Nanobody variants against a bacterial glutaredoxin

This site on a bacterial glutaredoxin mixes nonpolar side chains with charged ones and with exposed loop backbone. A binder has to cover valines, prolines and a phenylalanine while leaving the neighboring polar groups either solvated or paired. The binder here is a nanobody (VHH). All structures and outcomes are computed, and none is measured by experiment.

Target sequence: MQTVTMYTGPFCPYCAMAKRLLHAAGVGHIDEIRVDASPEAFAEMQQLSGQRSVPQIFIGETHVGGFTDLYRLQQEGGLDGLLNP

Starting binder: EVQLLESGGGEVQPGGSLRLSCAASGFTVSRYLMSWYRQAPGKQREWVSTILADGIIEYAESVKGRFTISRDNAKNTLYLQMSSLRAEDTAVYYCATLVSGPNPDGQLEFSLYWGQGTLVTVKP

Numbering is sequential along each chain and follows no antibody scheme. Target residues are labelled as such, and all others belong to the binder.

In the starting model, CDR3 supplies most of the interface. Q107 lies against target Y14 and S53, L108 against target G9, P10, C12 and V54, and F110 against target V35, F42 and V54, while L98 also meets target F42. The backbones of L108 and F110 hydrogen-bond to those of target V54 and R52, respectively. Target R52 also forms a salt bridge with E109 and a hydrogen bond with S111. L33 in CDR1, with T50 and L52 in CDR2, covers the target stretch from A37 to P39. This design is the first lead, and each step edits the current lead.

Step 1. For the binder carrying T50→N, predicted association with the target is favored over the starting design. In CDR2, threonine rests on target P39, whereas asparagine only grazes target A37 and P39. Elsewhere, framework Y37 gains contact with target P39 and a hydrogen bond to target E40, and L98 reaches target V35. The benefit may therefore come from how the surrounding residues settle. N50 is carried forward.

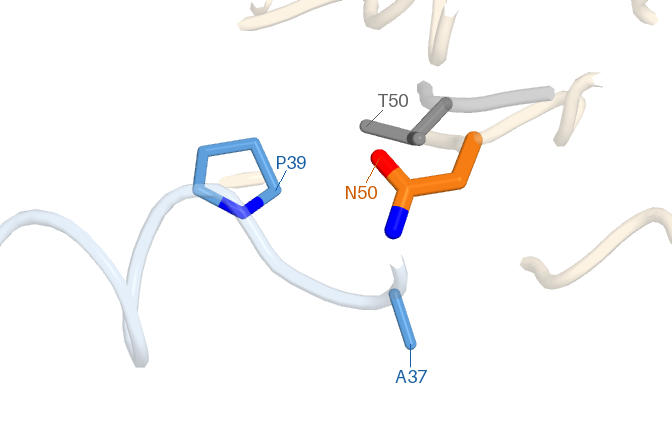
T50→N beside target A37 and P39, with the old side chain gray, the new one orange and target residues blue. Throughout, dashed lines are the polar contacts of just the one model drawn; a bond that most other predictions lack is treated as absent in the text.

Step 2. Variant E109→M has far lower predicted affinity than the current lead. The CDR3 glutamate lies along target R52 and pairs with its charge. Methionine offers similar length without the charge, and the variant yields no reliable model of the complex. Loss of the acid next to arginine is a plausible cause. E109 stays.

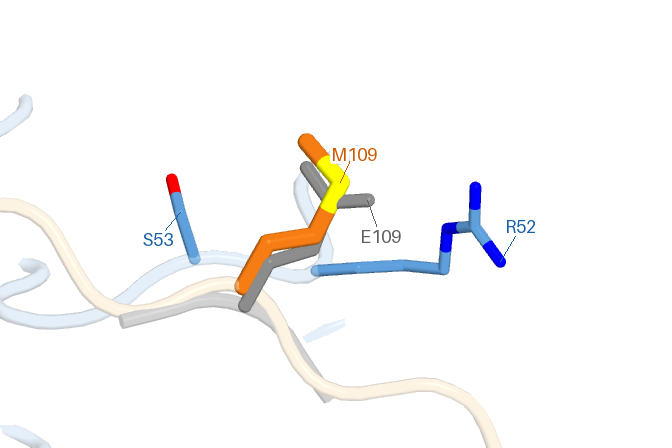
E109→M with target R52 and S53.

Step 3. Relative to the current lead, F110→Y makes the modelled interaction weaker. Tyrosine keeps this CDR3 position's contacts with target V35, D36, F42 and V54, as well as the backbone bond to target R52. However, L98 loses target V35 and L108 loses target P10. Accommodating a hydroxyl in a largely nonpolar setting may disturb the nearby packing. F110 stays.

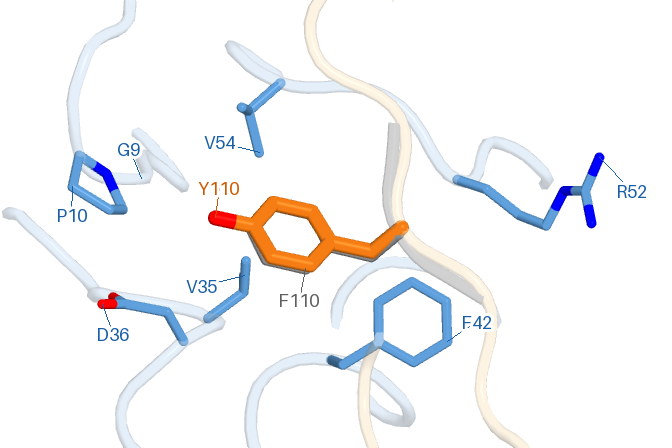
F110→Y among target V35, D36, F42, R52 and V54.

Step 4. Carrying L108→E, the binder is predicted to bind about as well as the current lead. Like leucine, glutamate at this CDR3 position contacts target G9, P10 and V54 and keeps the backbone bond to target V54. It also meets target F11 and hydrogen-bonds to its backbone, while Q107 picks up target S53. These additions may just offset the cost of partly desolvating a carboxylate. The lead keeps L108.

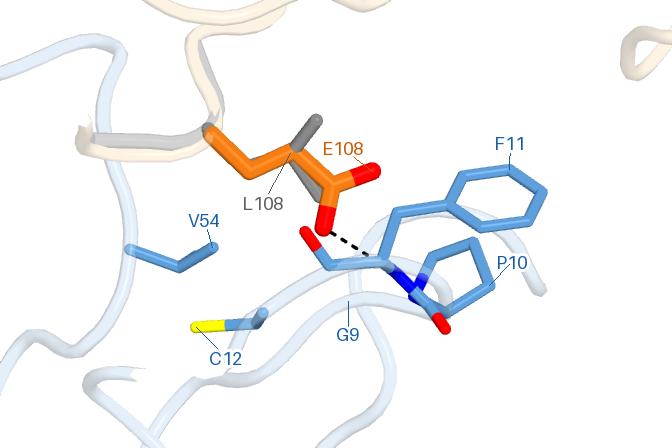
L108→E with target G9, P10, F11, C12 and V54.

Step 5. With G106→H and L108→K, both in CDR3, the binder is expected to attach far less firmly than the current lead. G106 only brushes target Y14, while L108 covers target G9, P10 and V54. The variant cannot be placed on the target with confidence. The loop may need glycine's flexibility, or the site may disfavor a positive charge, but the paired edits leave this open. Neither is kept.

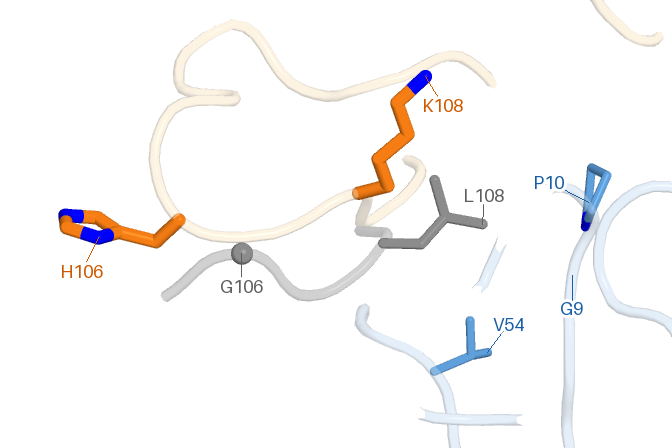
L108→K and G106→H, laid onto the earlier design's pose, with target G9, P10 and V54.

Step 6. Versus the current lead, the L98→M variant is predicted to be much the weaker binder. Leucine, near the base of CDR3, sits against target V35 and F42. No dependable binding geometry emerges with methionine. Both residues are nonpolar, so leucine's branched shape probably matters beyond hydrophobicity alone. L98 stays.

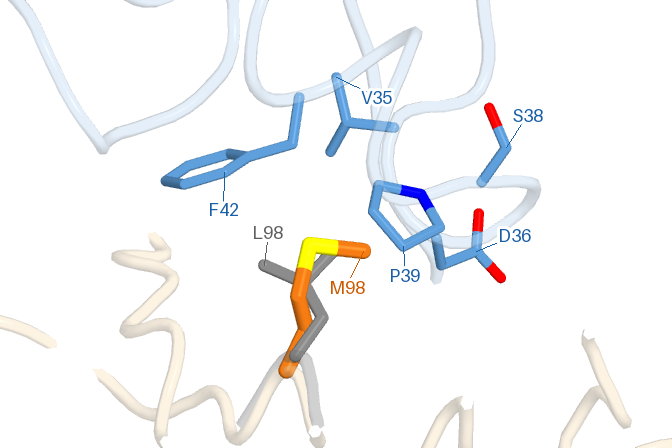
L98→M near target V35, P39 and F42.

Step 7. With S100→Y, computed association is favored over the current lead. Serine at this CDR3 position makes no consistent contact, whereas tyrosine reaches target P10 and D36. Aromatic rings pack well against proline, which may explain the gain. L33 shifts from target S38 to A37, Q107 gains target S53, and F110 adds a backbone hydrogen bond to target R52, although E109 loses its salt bridge. Y100 joins N50 in the lead.

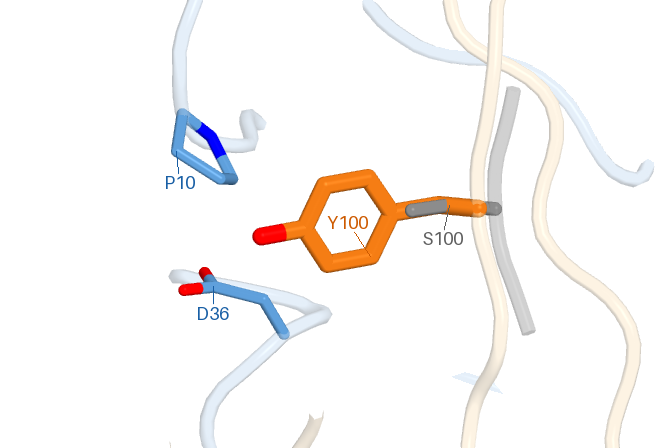
S100→Y with target P10 and D36.

Step 8. Variant S111→D has lower predicted affinity than the current lead. The CDR3 serine is in only marginal contact with target R52. Aspartate forms a salt bridge there and L33 regains target S38, so the contacts do not explain the decline. One possibility is that the new ion pair fails to repay desolvation and repulsion from nearby E109. S111 stays.

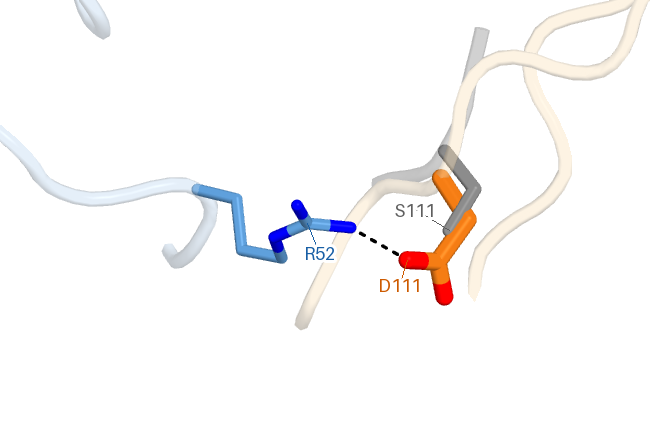
S111→D beside target R52.

Step 9. F110→M makes the predicted interaction far weaker than that of the current lead. Phenylalanine fits among target V35, D36, F42 and V54 while its backbone bonds to target R52. The methionine variant has no trustworthy bound model. A flexible chain likely cannot fill this space as a broad, rigid ring does. The edit is dropped.

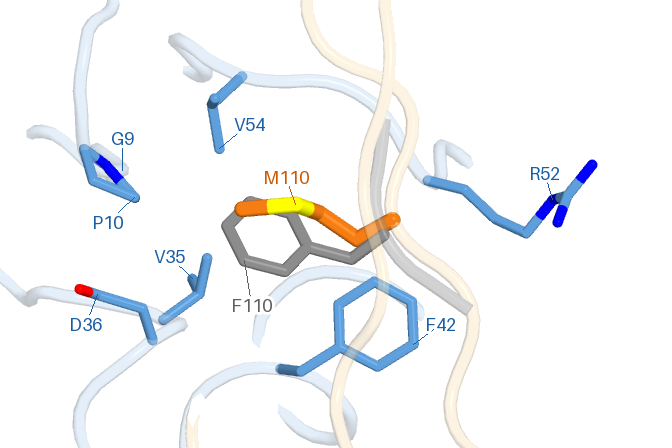
F110→M among target V35, D36, F42, R52 and V54.

Step 10. Carrying S111→E, the binder is predicted to bind far worse than the current lead. Glutamate turns serine's glancing contact with target R52 into a salt bridge, and E109 recovers its own. Meanwhile, F110 loses its additional backbone bond to that arginine, and L33 moves from target A37 to S38. Together with step 8, this suggests that another acid here costs more than its ion pair returns. S111 stays.

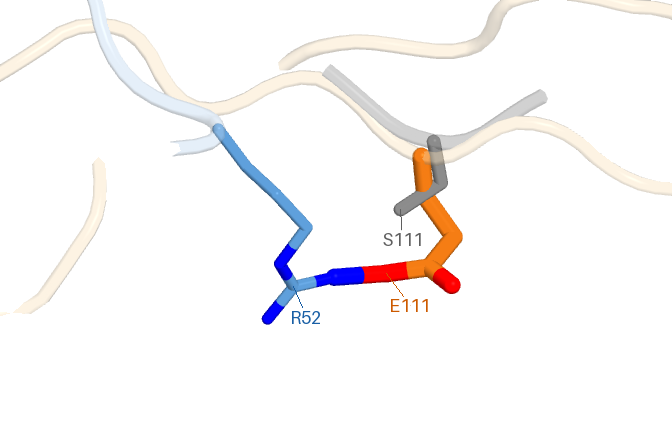
S111→E beside target R52.

Step 11. With L98→I, the binder is expected to attach much less firmly than the current lead. Isoleucine contacts target P39 in place of target V35 and F42, and Q107 loses target S53. Branching closer to the backbone seems to keep the side chain off the nonpolar patch that leucine reaches. As with methionine, similar size is not enough, and L98 stays.

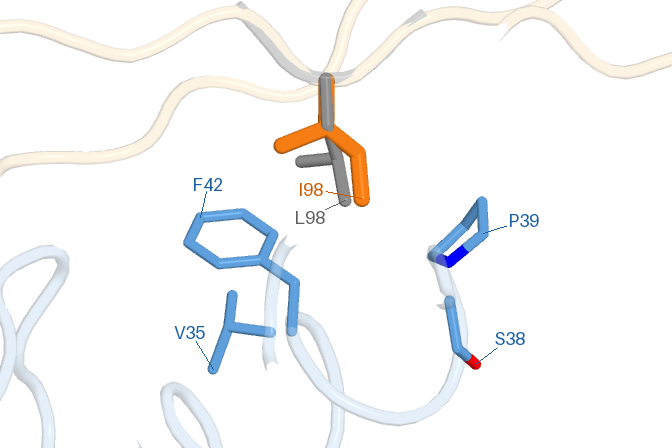
L98→I with target V35, S38, P39 and F42.

Step 12. Versus the current lead, the variant with L108→M and F110→I is predicted to be by far the weaker binder. The original residues both touch target V54 and pair with the target backbone. The variant's placement is too uncertain to assign contacts. Losing the aromatic ring would fit step 9, but the share of each edit is unknown. Both are dropped.

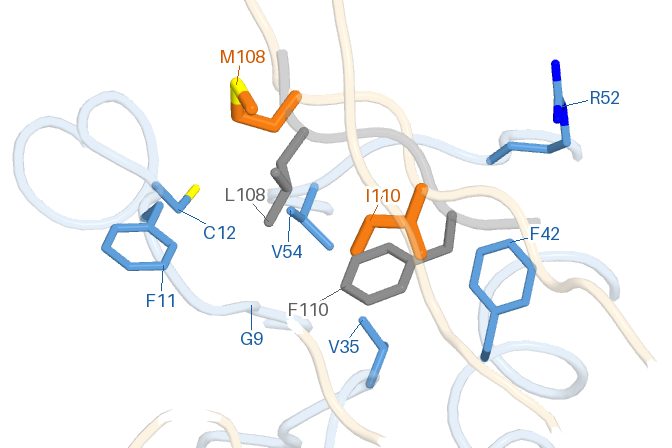
L108→M and F110→I with target G9, F11, C12, V35, F42, R52 and V54.

Step 13. For the binder carrying L33→V, modelled association is disfavored relative to the current lead. The CDR1 leucine covers target A37 and P39, whereas valine merely skims target D36. F110 also loses its additional backbone bond to target R52. Valine appears too short to span this part of the surface. L33 stays.

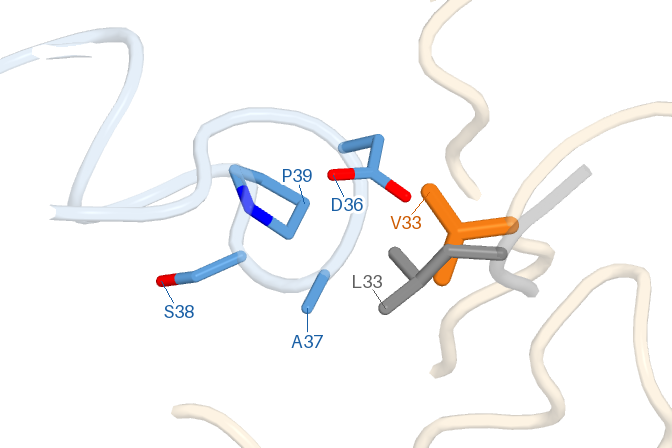
L33→V with target D36, A37, S38 and P39.

Step 14. Variant L33→Q has far lower computed affinity than the current lead. Leucine's contacts with target A37 and P39 give way to a complex that cannot be modelled reliably. Glutamine has the reach that valine lacks, but its amide is probably a poor partner for a methyl group and a proline ring. The lead is unchanged.

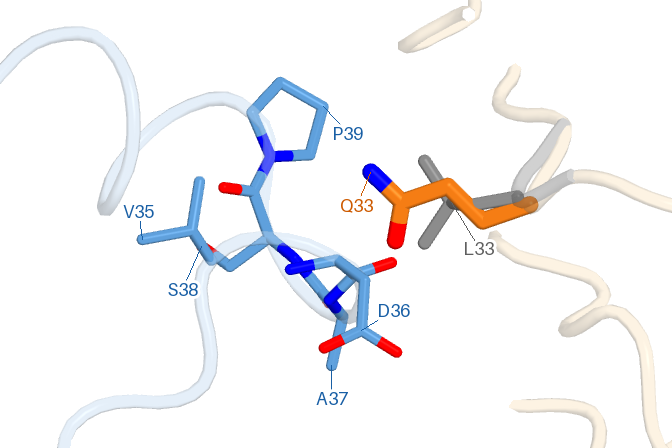
L33→Q, laid onto the earlier design's pose, with target V35 through P39.

Step 15. Relative to the current lead, S35→W with L108→V makes the predicted interaction much weaker. S35 in CDR1 lightly touches target P39, and L108 lies over target G9, P10 and V54. No convincing bound arrangement is found for the variant. Tryptophan may crowd the interface and valine may fall short of the target loop, but neither edit is tested alone. Neither is kept.

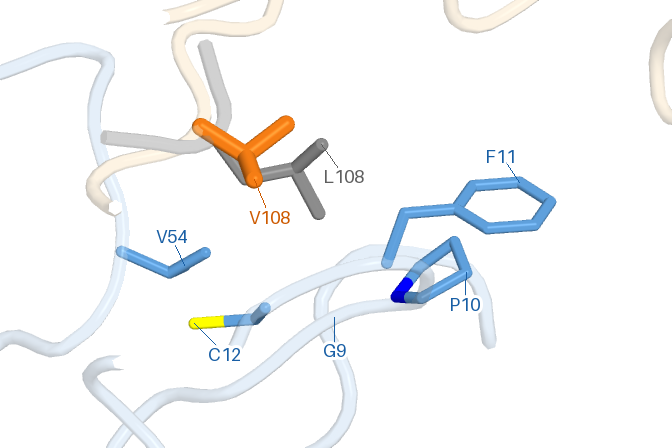
L108→V with target G9, P10, F11, C12 and V54.

Step 16. Carrying L108→I and E109→W, the binder is predicted to bind far worse than the current lead. Isoleucine keeps the contact and backbone bond with target V54 but trades target G9 and P10 for F11 and C12. Tryptophan retains contact with target R52 and adds target S53, without an opposing charge for the arginine. D105 and G106 gain backbone hydrogen bonds with target Y14, and L33 slides from target A37 to S38. Loss of the acid would fit step 2, though either edit could be responsible. Both are dropped.

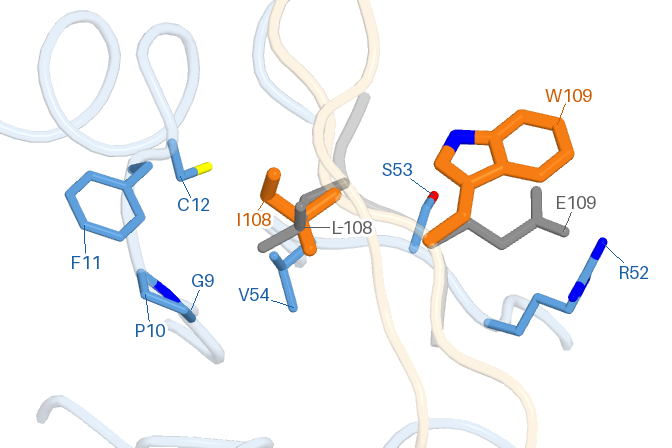
L108→I and E109→W with target G9 through C12 and R52 through V54.

Step 17. With E58→T and D105→E, the binder is expected to attach more firmly than the current lead. Position 58 in CDR2 has no persistent target contact before or after, and position 105 in CDR3 only grazes target Y14 in both forms. The one contact gained is the salt bridge from E109 to target R52. Direct contacts at the edited positions do not explain the result, which may reflect charge distribution or loop shape and cannot be assigned to either edit. Both are carried forward.

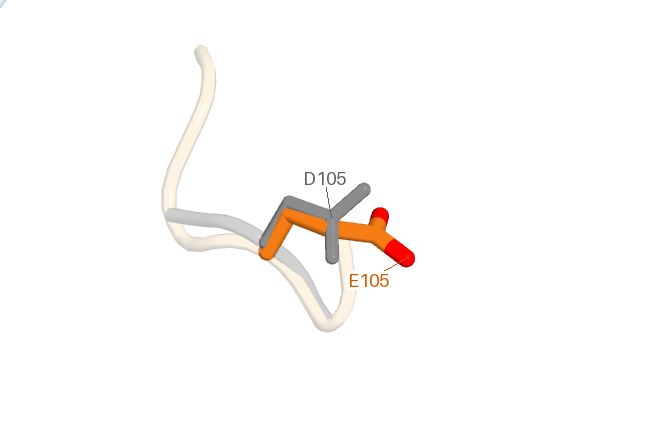
D105→E, with no target residue close enough to be drawn.

The best design overall comes from step 17 and carries T50→N, E58→T, S100→Y and D105→E. It is predicted to bind far better than the start, and its interface is modelled with confidence.

Final binder: EVQLLESGGGEVQPGGSLRLSCAASGFTVSRYLMSWYRQAPGKQREWVSNILADGIITYAESVKGRFTISRDNAKNTLYLQMSSLRAEDTAVYYCATLVYGPNPEGQLEFSLYWGQGTLVTVKP

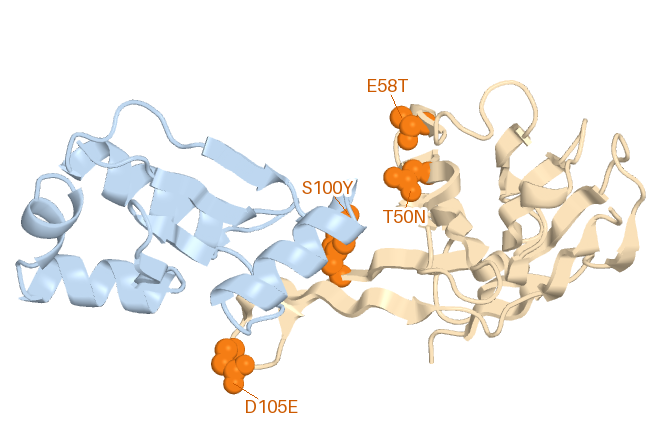
The final complex, with the target pale blue, the binder pale orange and side chains that differ from the start as orange spheres.

The predictions favor a closely fitted nonpolar center: phenylalanine at binder position 110 and leucine at 98 against target V35 and F42, with L112 also touching target F42. Near target P39 they favor leucine at 33 and asparagine over threonine at 50, with framework Y37 hydrogen-bonding to target E40. Tyrosine at 100 extends the interface over target P10 and D36.

Along the target loop from R52 to V54, the favored arrangement has backbone pairing from binder positions 108 and 110, glutamate at 109 and a small, neutral serine at 111. Position 108 accepts leucine or glutamate about equally, and T58 and E105 are supported only as a pair. The predictions argue against removing or hydroxylating the ring at 110, reshaping the leucine at 98, placing a shorter or polar side chain at 33, removing the charge at 109, and adding an acid at 111, even one that forms a salt bridge.